The target is a homeodomain-like domain-containing protein from Amnibacterium.

Target sequence: MSEGTERKRFERGVEALRQIPDPLRRLDAVRAAREELESLEAEAVRSARSEGATWKAIGALYGLSKQGAQQRFRASGVVREDG

Starting nanobody, numbered sequentially along the chain: QVQLVESGGGLVQPGGSLRLSCAASGSTYVLVARGWYRQAPGKQRELVAHITSSGRTYYADSVKGRFTISRDNAKNTVYLQMNSLKPEDTAVYYCNELNLLLAAAGYTGPEFVDSWGQGTQVTVSS

All complexes described here are computer models, and the binding outcomes are predictions drawn from them, not measurements.

The first round mutates alanine 104 to leucine in the binder's CDR3, where the alanine only grazes the target's Leu17, Ala29 and Ala33. The variant's predicted affinity for the target increases. Leu104 rests against target Ala32 and Ala33, whose small side chains probably leave room for a larger nonpolar partner. Although binder Ser53 and Asp114 lose some packing, this variant becomes the parent, the best design so far and the basis for further mutations.

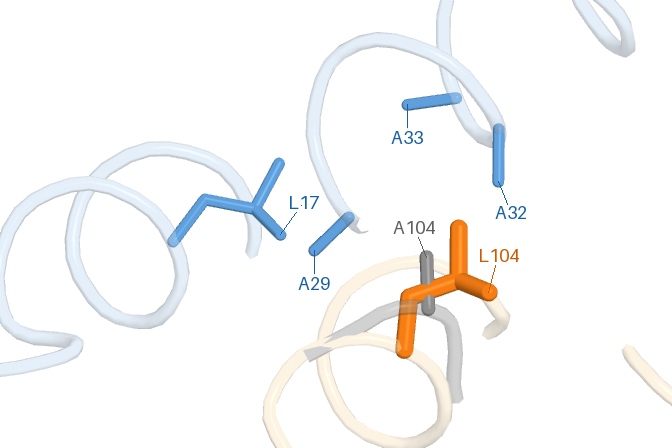
Alanine 104 to leucine, with the old side chain in gray, the new one in orange, and target Leu17, Ala29, Ala32 and Ala33 in blue. The close-ups each come from a single predicted structure, whose polar contacts are dashed; the discussion ignores those that don't recur across predictions.

Round 2 changes leucine 101 to glutamine, also in CDR3. The leucine lies against target Phe10, Gly13, Val14 and Leu17. The mutation is classified as affinity-reducing in the prediction. Gln101 keeps Gly13 and Leu17 but loses the other two, and binder Leu102 slips off target Arg12. A polar amide is probably a poor match for this hydrophobic helix face.

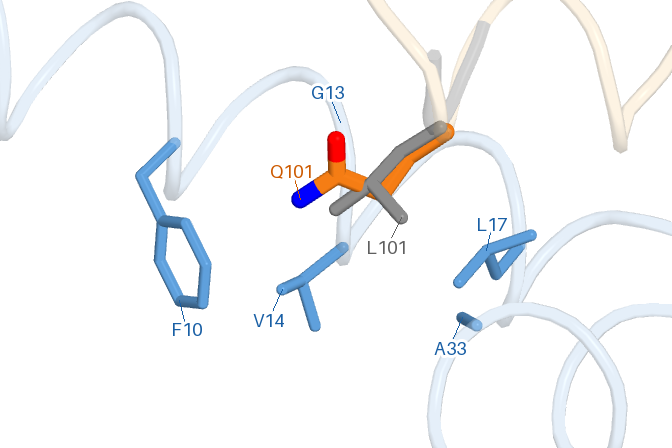
Leucine 101 to glutamine, with target Phe10, Gly13, Val14, Leu17 and Ala33.

Round 3 combines leucine 101 to glutamine with arginine 56 to histidine. In CDR2, Arg56 forms a salt bridge with target Glu35 while sitting near the like-charged Arg31. The variant probably binds the target worse than the parent does. His56 gives up the bridge and only brushes Ala32, and Gln101 again misses Phe10 and Val14. Since the glutamine is unfavorable alone, the histidine's own effect is unclear.

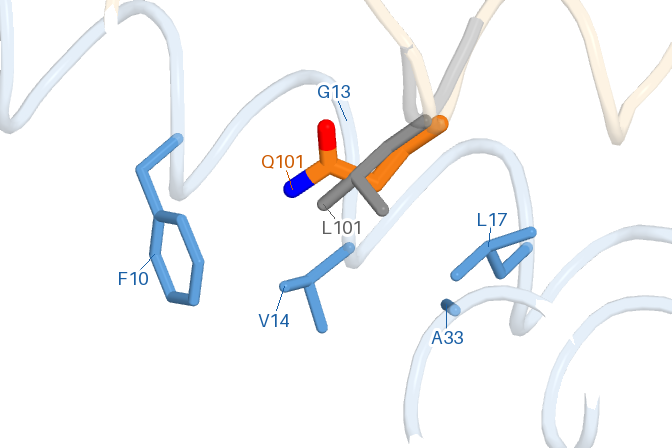
Leucine 101 to glutamine, beside target Phe10, Gly13, Val14, Leu17 and Ala33.

Round 4 mutates tyrosine 29 to asparagine, valine 30 to phenylalanine and leucine 101 to valine. In CDR1, Tyr29 touches target Glu6 and Arg9, and Val30 touches Leu40; Leu101 occupies its hydrophobic patch. As a variant of the parent, this is a weaker predicted binder. Asn29 trades Glu6 for Met1, and Phe30 gains backbone hydrogen bonds to Glu6 and Arg9. However, Val101 falls short of Phe10 and Val14, and binder Ser53 and Ser54 lose hydrogen bonds to target Glu36. Either loss could contribute.

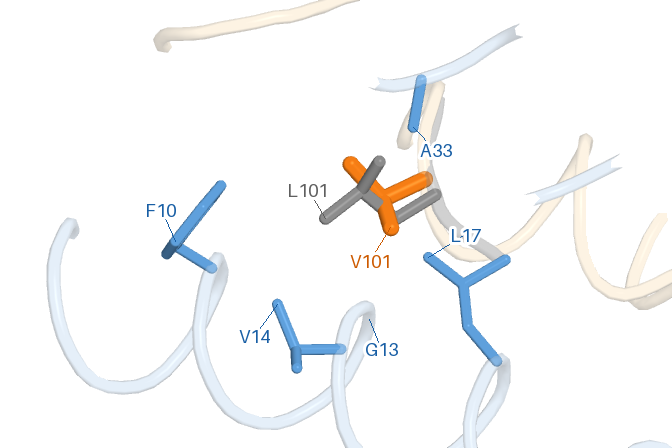
Leucine 101 to valine, with target Phe10, Gly13, Val14, Leu17 and Ala33.

Round 5 takes alanine 105 to isoleucine. This CDR3 alanine nestles against target Ala16, Leu17 and Ile20, and its backbone hydrogen-bonds to Arg25. The mutation is predicted to weaken binding. Of those partners, Ile105 retains only Ala16, suggesting that the larger side chain cannot sit as close.

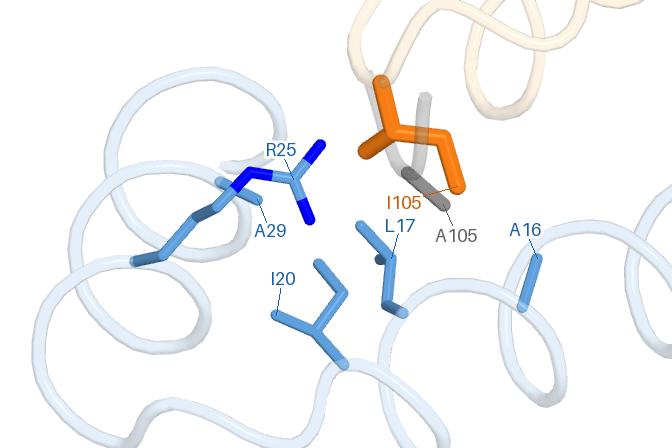
Alanine 105 to isoleucine, with target Ala16, Leu17, Ile20, Arg25 and Ala29.

Round 6 pairs leucine 101 to threonine with leucine 104 to methionine. The former leucine covers the patch around target Phe10 and Val14, and the latter covers Ala32 and Ala33. Per the model, the pair probably lowers affinity sharply. Met104 keeps both alanines, whereas the short, polar Thr101 reaches only Gly13 and Leu17. That points toward position 101, though the contacts do not explain why the drop is so large.

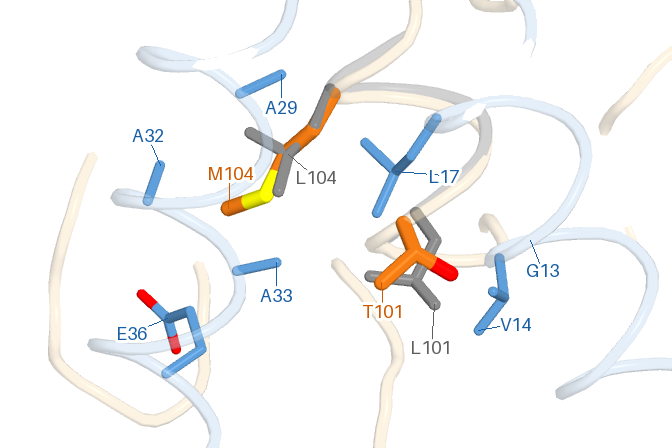
Leucine 101 to threonine and leucine 104 to methionine, with target residues including Gly13, Val14, Leu17, Ala32 and Ala33.

Round 7 changes threonine 52 to histidine in CDR2, where the threonine leans on target Glu36 and hydrogen-bonds to it. The variant's computed affinity is maintained. His52 makes both interactions, so a different hydrogen-bond donor seems to serve equally well. The parent stays, as it does after every tie.

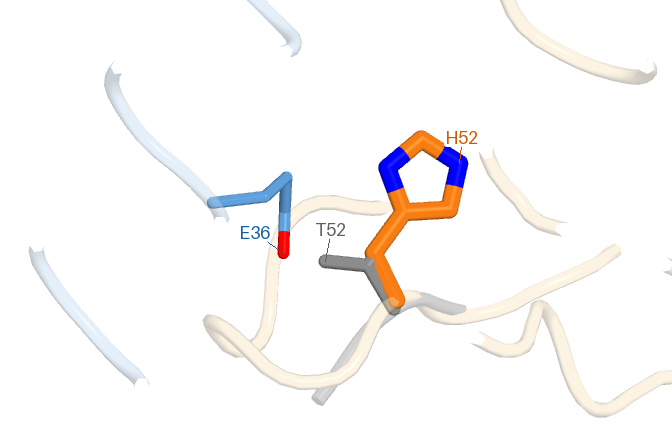
Threonine 52 to histidine, beside target Glu36.

Round 8 mutates tyrosine 29 to proline and glycine 106 to arginine. The tyrosine contacts target Glu6 and Arg9, while the CDR3 glycine scarcely reaches Arg25. The predicted classification is affinity-neutral. Pro29 keeps only Arg9, and Arg106 lies against Arg25, gaining contact but bringing two positive charges together. Small gains and losses may cancel.

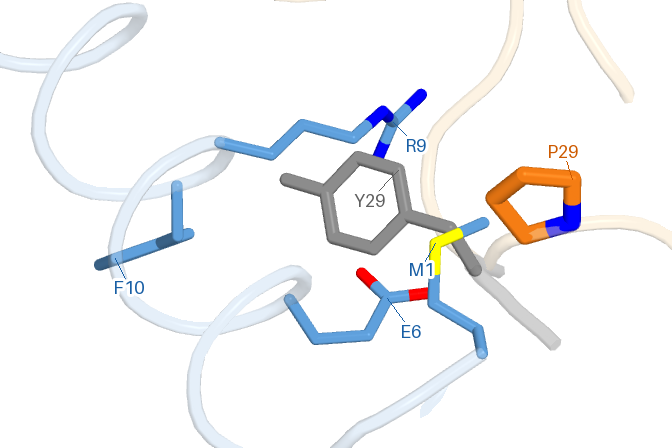
Tyrosine 29 to proline, with target Met1, Glu6, Arg9 and Phe10.

Round 9 replaces the same ring beside target Glu6 and Arg9, this time mutating tyrosine 29 to arginine. The variant probably binds about as well as the parent. Arg29 forms a salt bridge with Glu6, and binder Arg56 gains one with target Asp28. The new arginine also lies against Arg9, where repulsion may offset the benefit.

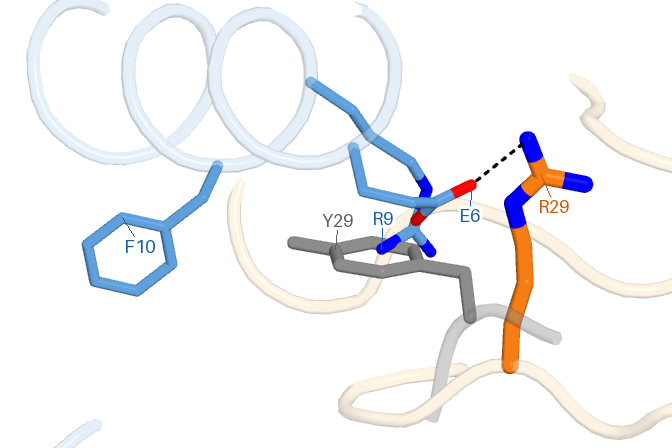
Tyrosine 29 to arginine, with target Glu6, Arg9 and Phe10.

Round 10 mutates threonine 52 to serine, serine 53 to arginine and leucine 102 to phenylalanine. Thr52 and Ser53 both hydrogen-bond to target Glu36, and Leu102 in CDR3 touches Arg12. Relative to the parent, the variant is a stronger predicted binder, and all three mutations carry forward. Ser52 preserves its hydrogen bond, Arg53 switches to a salt bridge with Glu43, and Phe102 spreads across Arg12, Gly13 and Ala16. A flat ring plausibly suits the surface opened up by glycine and alanine, but the round does not separate the contributions.

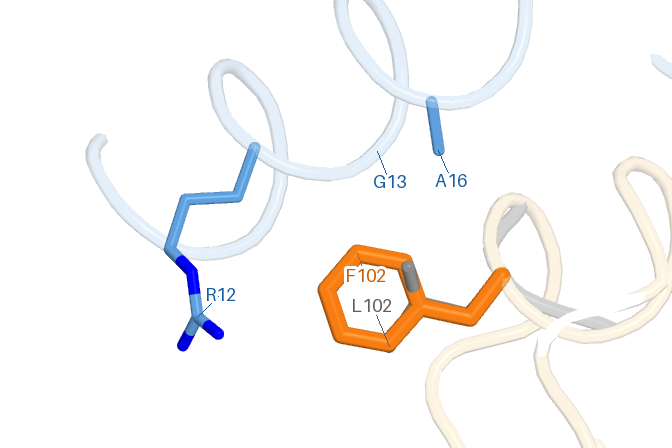
Leucine 102 to phenylalanine, with target Arg12, Gly13 and Ala16.

Round 11 changes tyrosine 29 to phenylalanine, removing the hydroxyl from the ring that meets target Glu6 and Arg9. This has no appreciable effect on predicted binding. Phe29 keeps both contacts and adds Phe10, so the hydroxyl appears dispensable in this parent.

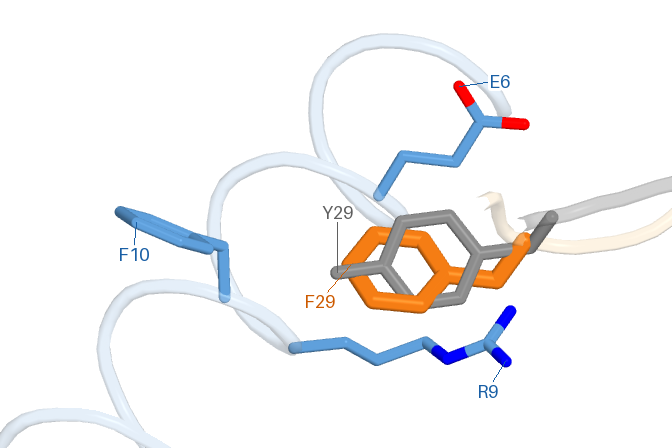
Tyrosine 29 to phenylalanine, with target Glu6, Arg9 and Phe10.

Round 12 combines leucine 31 to phenylalanine with arginine 53 to phenylalanine. Leu31 in CDR1 sits against target Phe10 and Leu37, and Arg53 pairs with Glu43. According to the model, affinity probably falls. Phe31 adds contacts with Glu36 and Leu40, while Phe53 still touches Glu43 but cannot form a salt bridge. Crowding at 31 or a nonpolar ring beside the acid could be responsible; touching more residues need not mean a better fit.

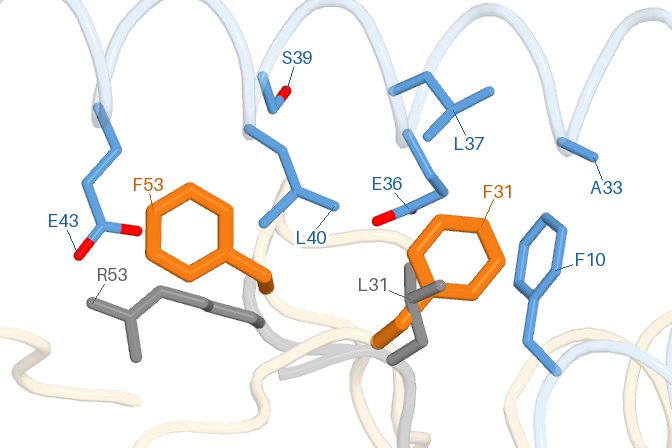
Leucine 31 to phenylalanine and arginine 53 to phenylalanine, with target residues including Phe10, Glu36, Leu37, Leu40 and Glu43.

Round 13 mutates tyrosine 29 to arginine, leucine 31 to serine and alanine 105 to valine. In the parent, Tyr29 meets target Glu6 and Arg9, Leu31 meets Phe10 and Leu37, and Ala105 meets Ala16, Leu17 and Ile20. The variant's predicted affinity decreases greatly. The model finds no reliable placement for the binder, so new contacts cannot be described. Because Arg29 is tolerated in the earlier parent, suspicion falls on the lost hydrophobic side chain at 31 and the added bulk at 105.

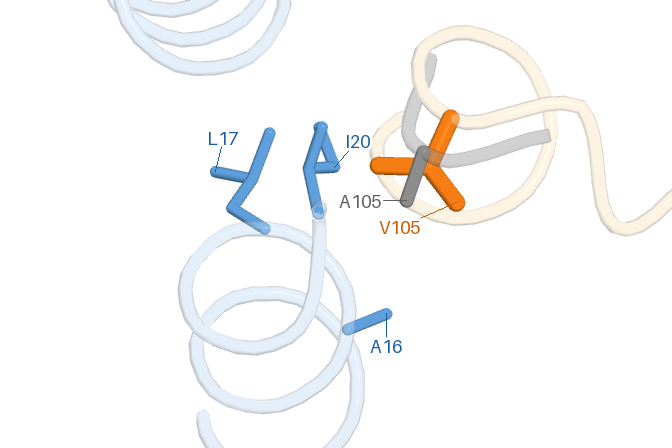
Alanine 105 to valine, with target Ala16, Leu17 and Ile20.

Round 14 changes serine 54 to lysine and glutamate 97 to glutamine. Ser54 in CDR2 hydrogen-bonds to target Glu36, and Glu97 in CDR3 makes only glancing contact with Arg9. The prediction classes the pair as affinity-neutral. Lys54 lies along Glu35, Glu36 and Ser39, with a backbone hydrogen bond to Glu36, and Gln97 has no lasting contact. Binder Tyr29 and Val30 gain contacts, but Arg56 loses its bridge to target Glu35, which may even things out.

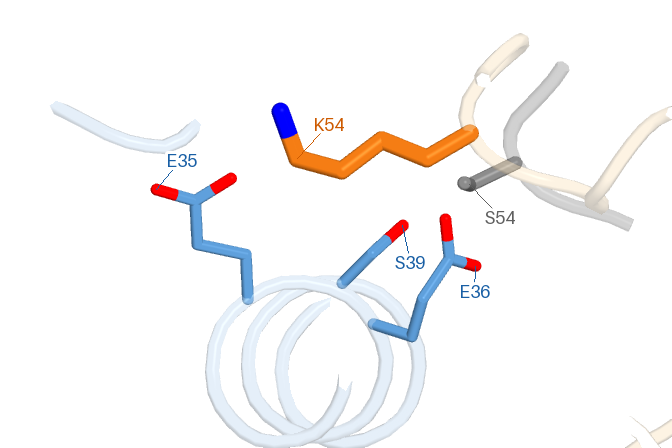
Serine 54 to lysine, with target Glu35, Glu36 and Ser39.

Round 15 mutates leucine 101 to phenylalanine and tyrosine 107 to leucine. Leu101 contacts target Phe10, Gly13, Val14 and Leu17, and Tyr107 in CDR3 rests on Ala16. The variant probably binds the target better, and it becomes the parent. Phe101 keeps all the leucine's partners and reaches Ala33 as well, while Leu107 hardly touches Ala16. Binder Tyr29 gains a hydrogen bond to the backbone of target Phe10, though Ala105 loses Leu17. Fuller coverage of the hydrophobic patch is a likely explanation, but neither mutation is tested alone.

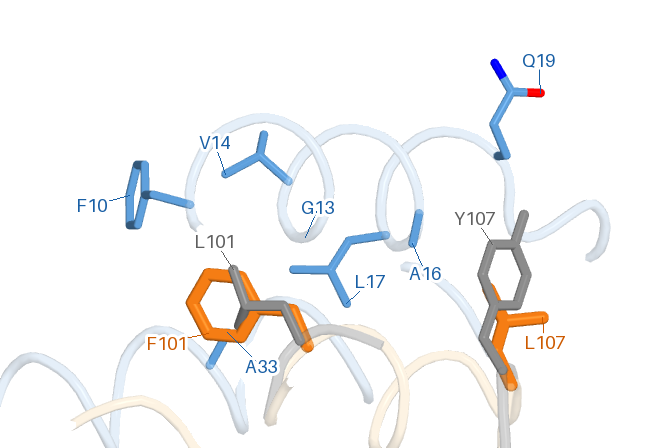
Leucine 101 to phenylalanine and tyrosine 107 to leucine, with target residues including Phe10, Val14, Ala16, Leu17 and Ala33.

Round 16 mutates serine 54 to glycine, phenylalanine 102 to leucine and alanine 105 to methionine. Ser54 bonds to target Glu36, Phe102 covers Arg12, Gly13 and Ala16, and Ala105 touches Ala16 and Ile20. Compared with the parent, this is expected to be a far weaker binder. Gly54 holds Glu36 through its backbone, Leu102 keeps only Arg12, and Met105 retains the alanine's partners. Binder Tyr29 loses its hydrogen bond to target Phe10, and Arg56 loses a salt bridge to Glu36. Reduced coverage at 102 and extra bulk at 105 may both contribute.

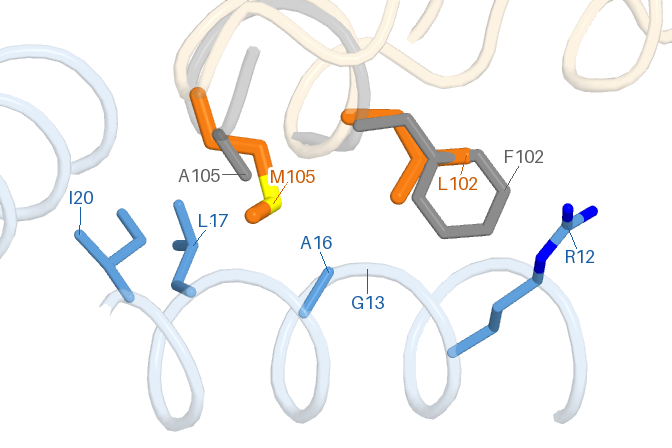
Alanine 105 to methionine and phenylalanine 102 to leucine, with target Arg12, Gly13, Ala16, Leu17 and Ile20.

Round 17 changes arginine 53 to glycine, removing the side chain that pairs with target Glu43. The mutation leaves predicted binding about the same. Gly53 merely skims Glu36, so the salt bridge seems to add little. This suggests that the other mutations matter more to the gain in round 10, and that losing the bridge does not by itself explain round 12.

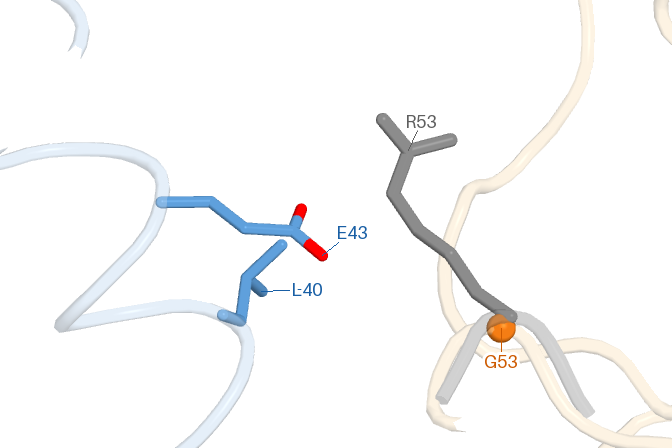
Arginine 53 to glycine, with target Leu40 and Glu43.

The best design overall is the round 15 variant, which has a confidently modeled interface and is predicted to bind far better than the starting nanobody. It carries threonine 52 to serine, serine 53 to arginine, leucine 101 to phenylalanine, leucine 102 to phenylalanine, alanine 104 to leucine and tyrosine 107 to leucine.

Final sequence: QVQLVESGGGLVQPGGSLRLSCAASGSTYVLVARGWYRQAPGKQRELVAHISRSGRTYYADSVKGRFTISRDNAKNTVYLQMNSLKPEDTAVYYCNELNLFFALAGLTGPEFVDSWGQGTQVTVSS

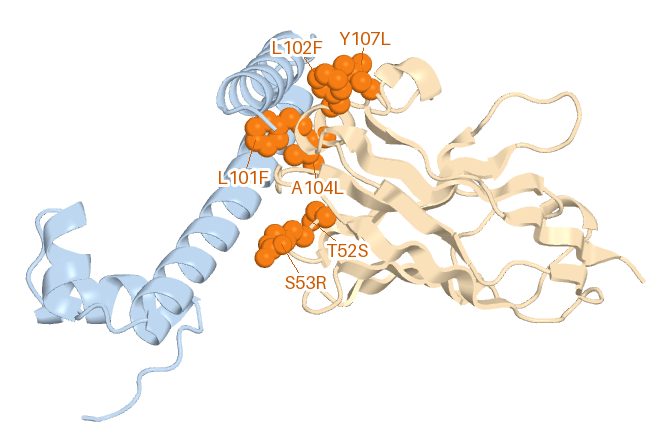
The whole final complex, with the target in pale blue, the binder in pale orange and the side chains that differ from the start as orange spheres.

The predictions favor a binder whose CDR3 fits nonpolar side chains closely onto the target's helices. Position 101 calls for a large hydrophobic residue against target Phe10, Val14 and Leu17, and the best design has phenylalanine both there and at 102, over Gly13 and Ala16. Leucine suits 104, against Ala32 and Ala33, while 105 does best as a small alanine. In CDR1, the favored designs keep Leu31 against target Phe10 and Leu37. In CDR2, they keep hydrogen bonds to target Glu36 from positions 52 and 54, with Arg56 paired to Glu35.

Positions 29 and 53 are more forgiving, and salt bridges from them to target Glu6 or Glu43 bring no clear predicted benefit. The changes to avoid are polar or short side chains at 101 and larger ones at 105. Replacing Leu31 also looks risky, though that evidence comes only from combined mutations.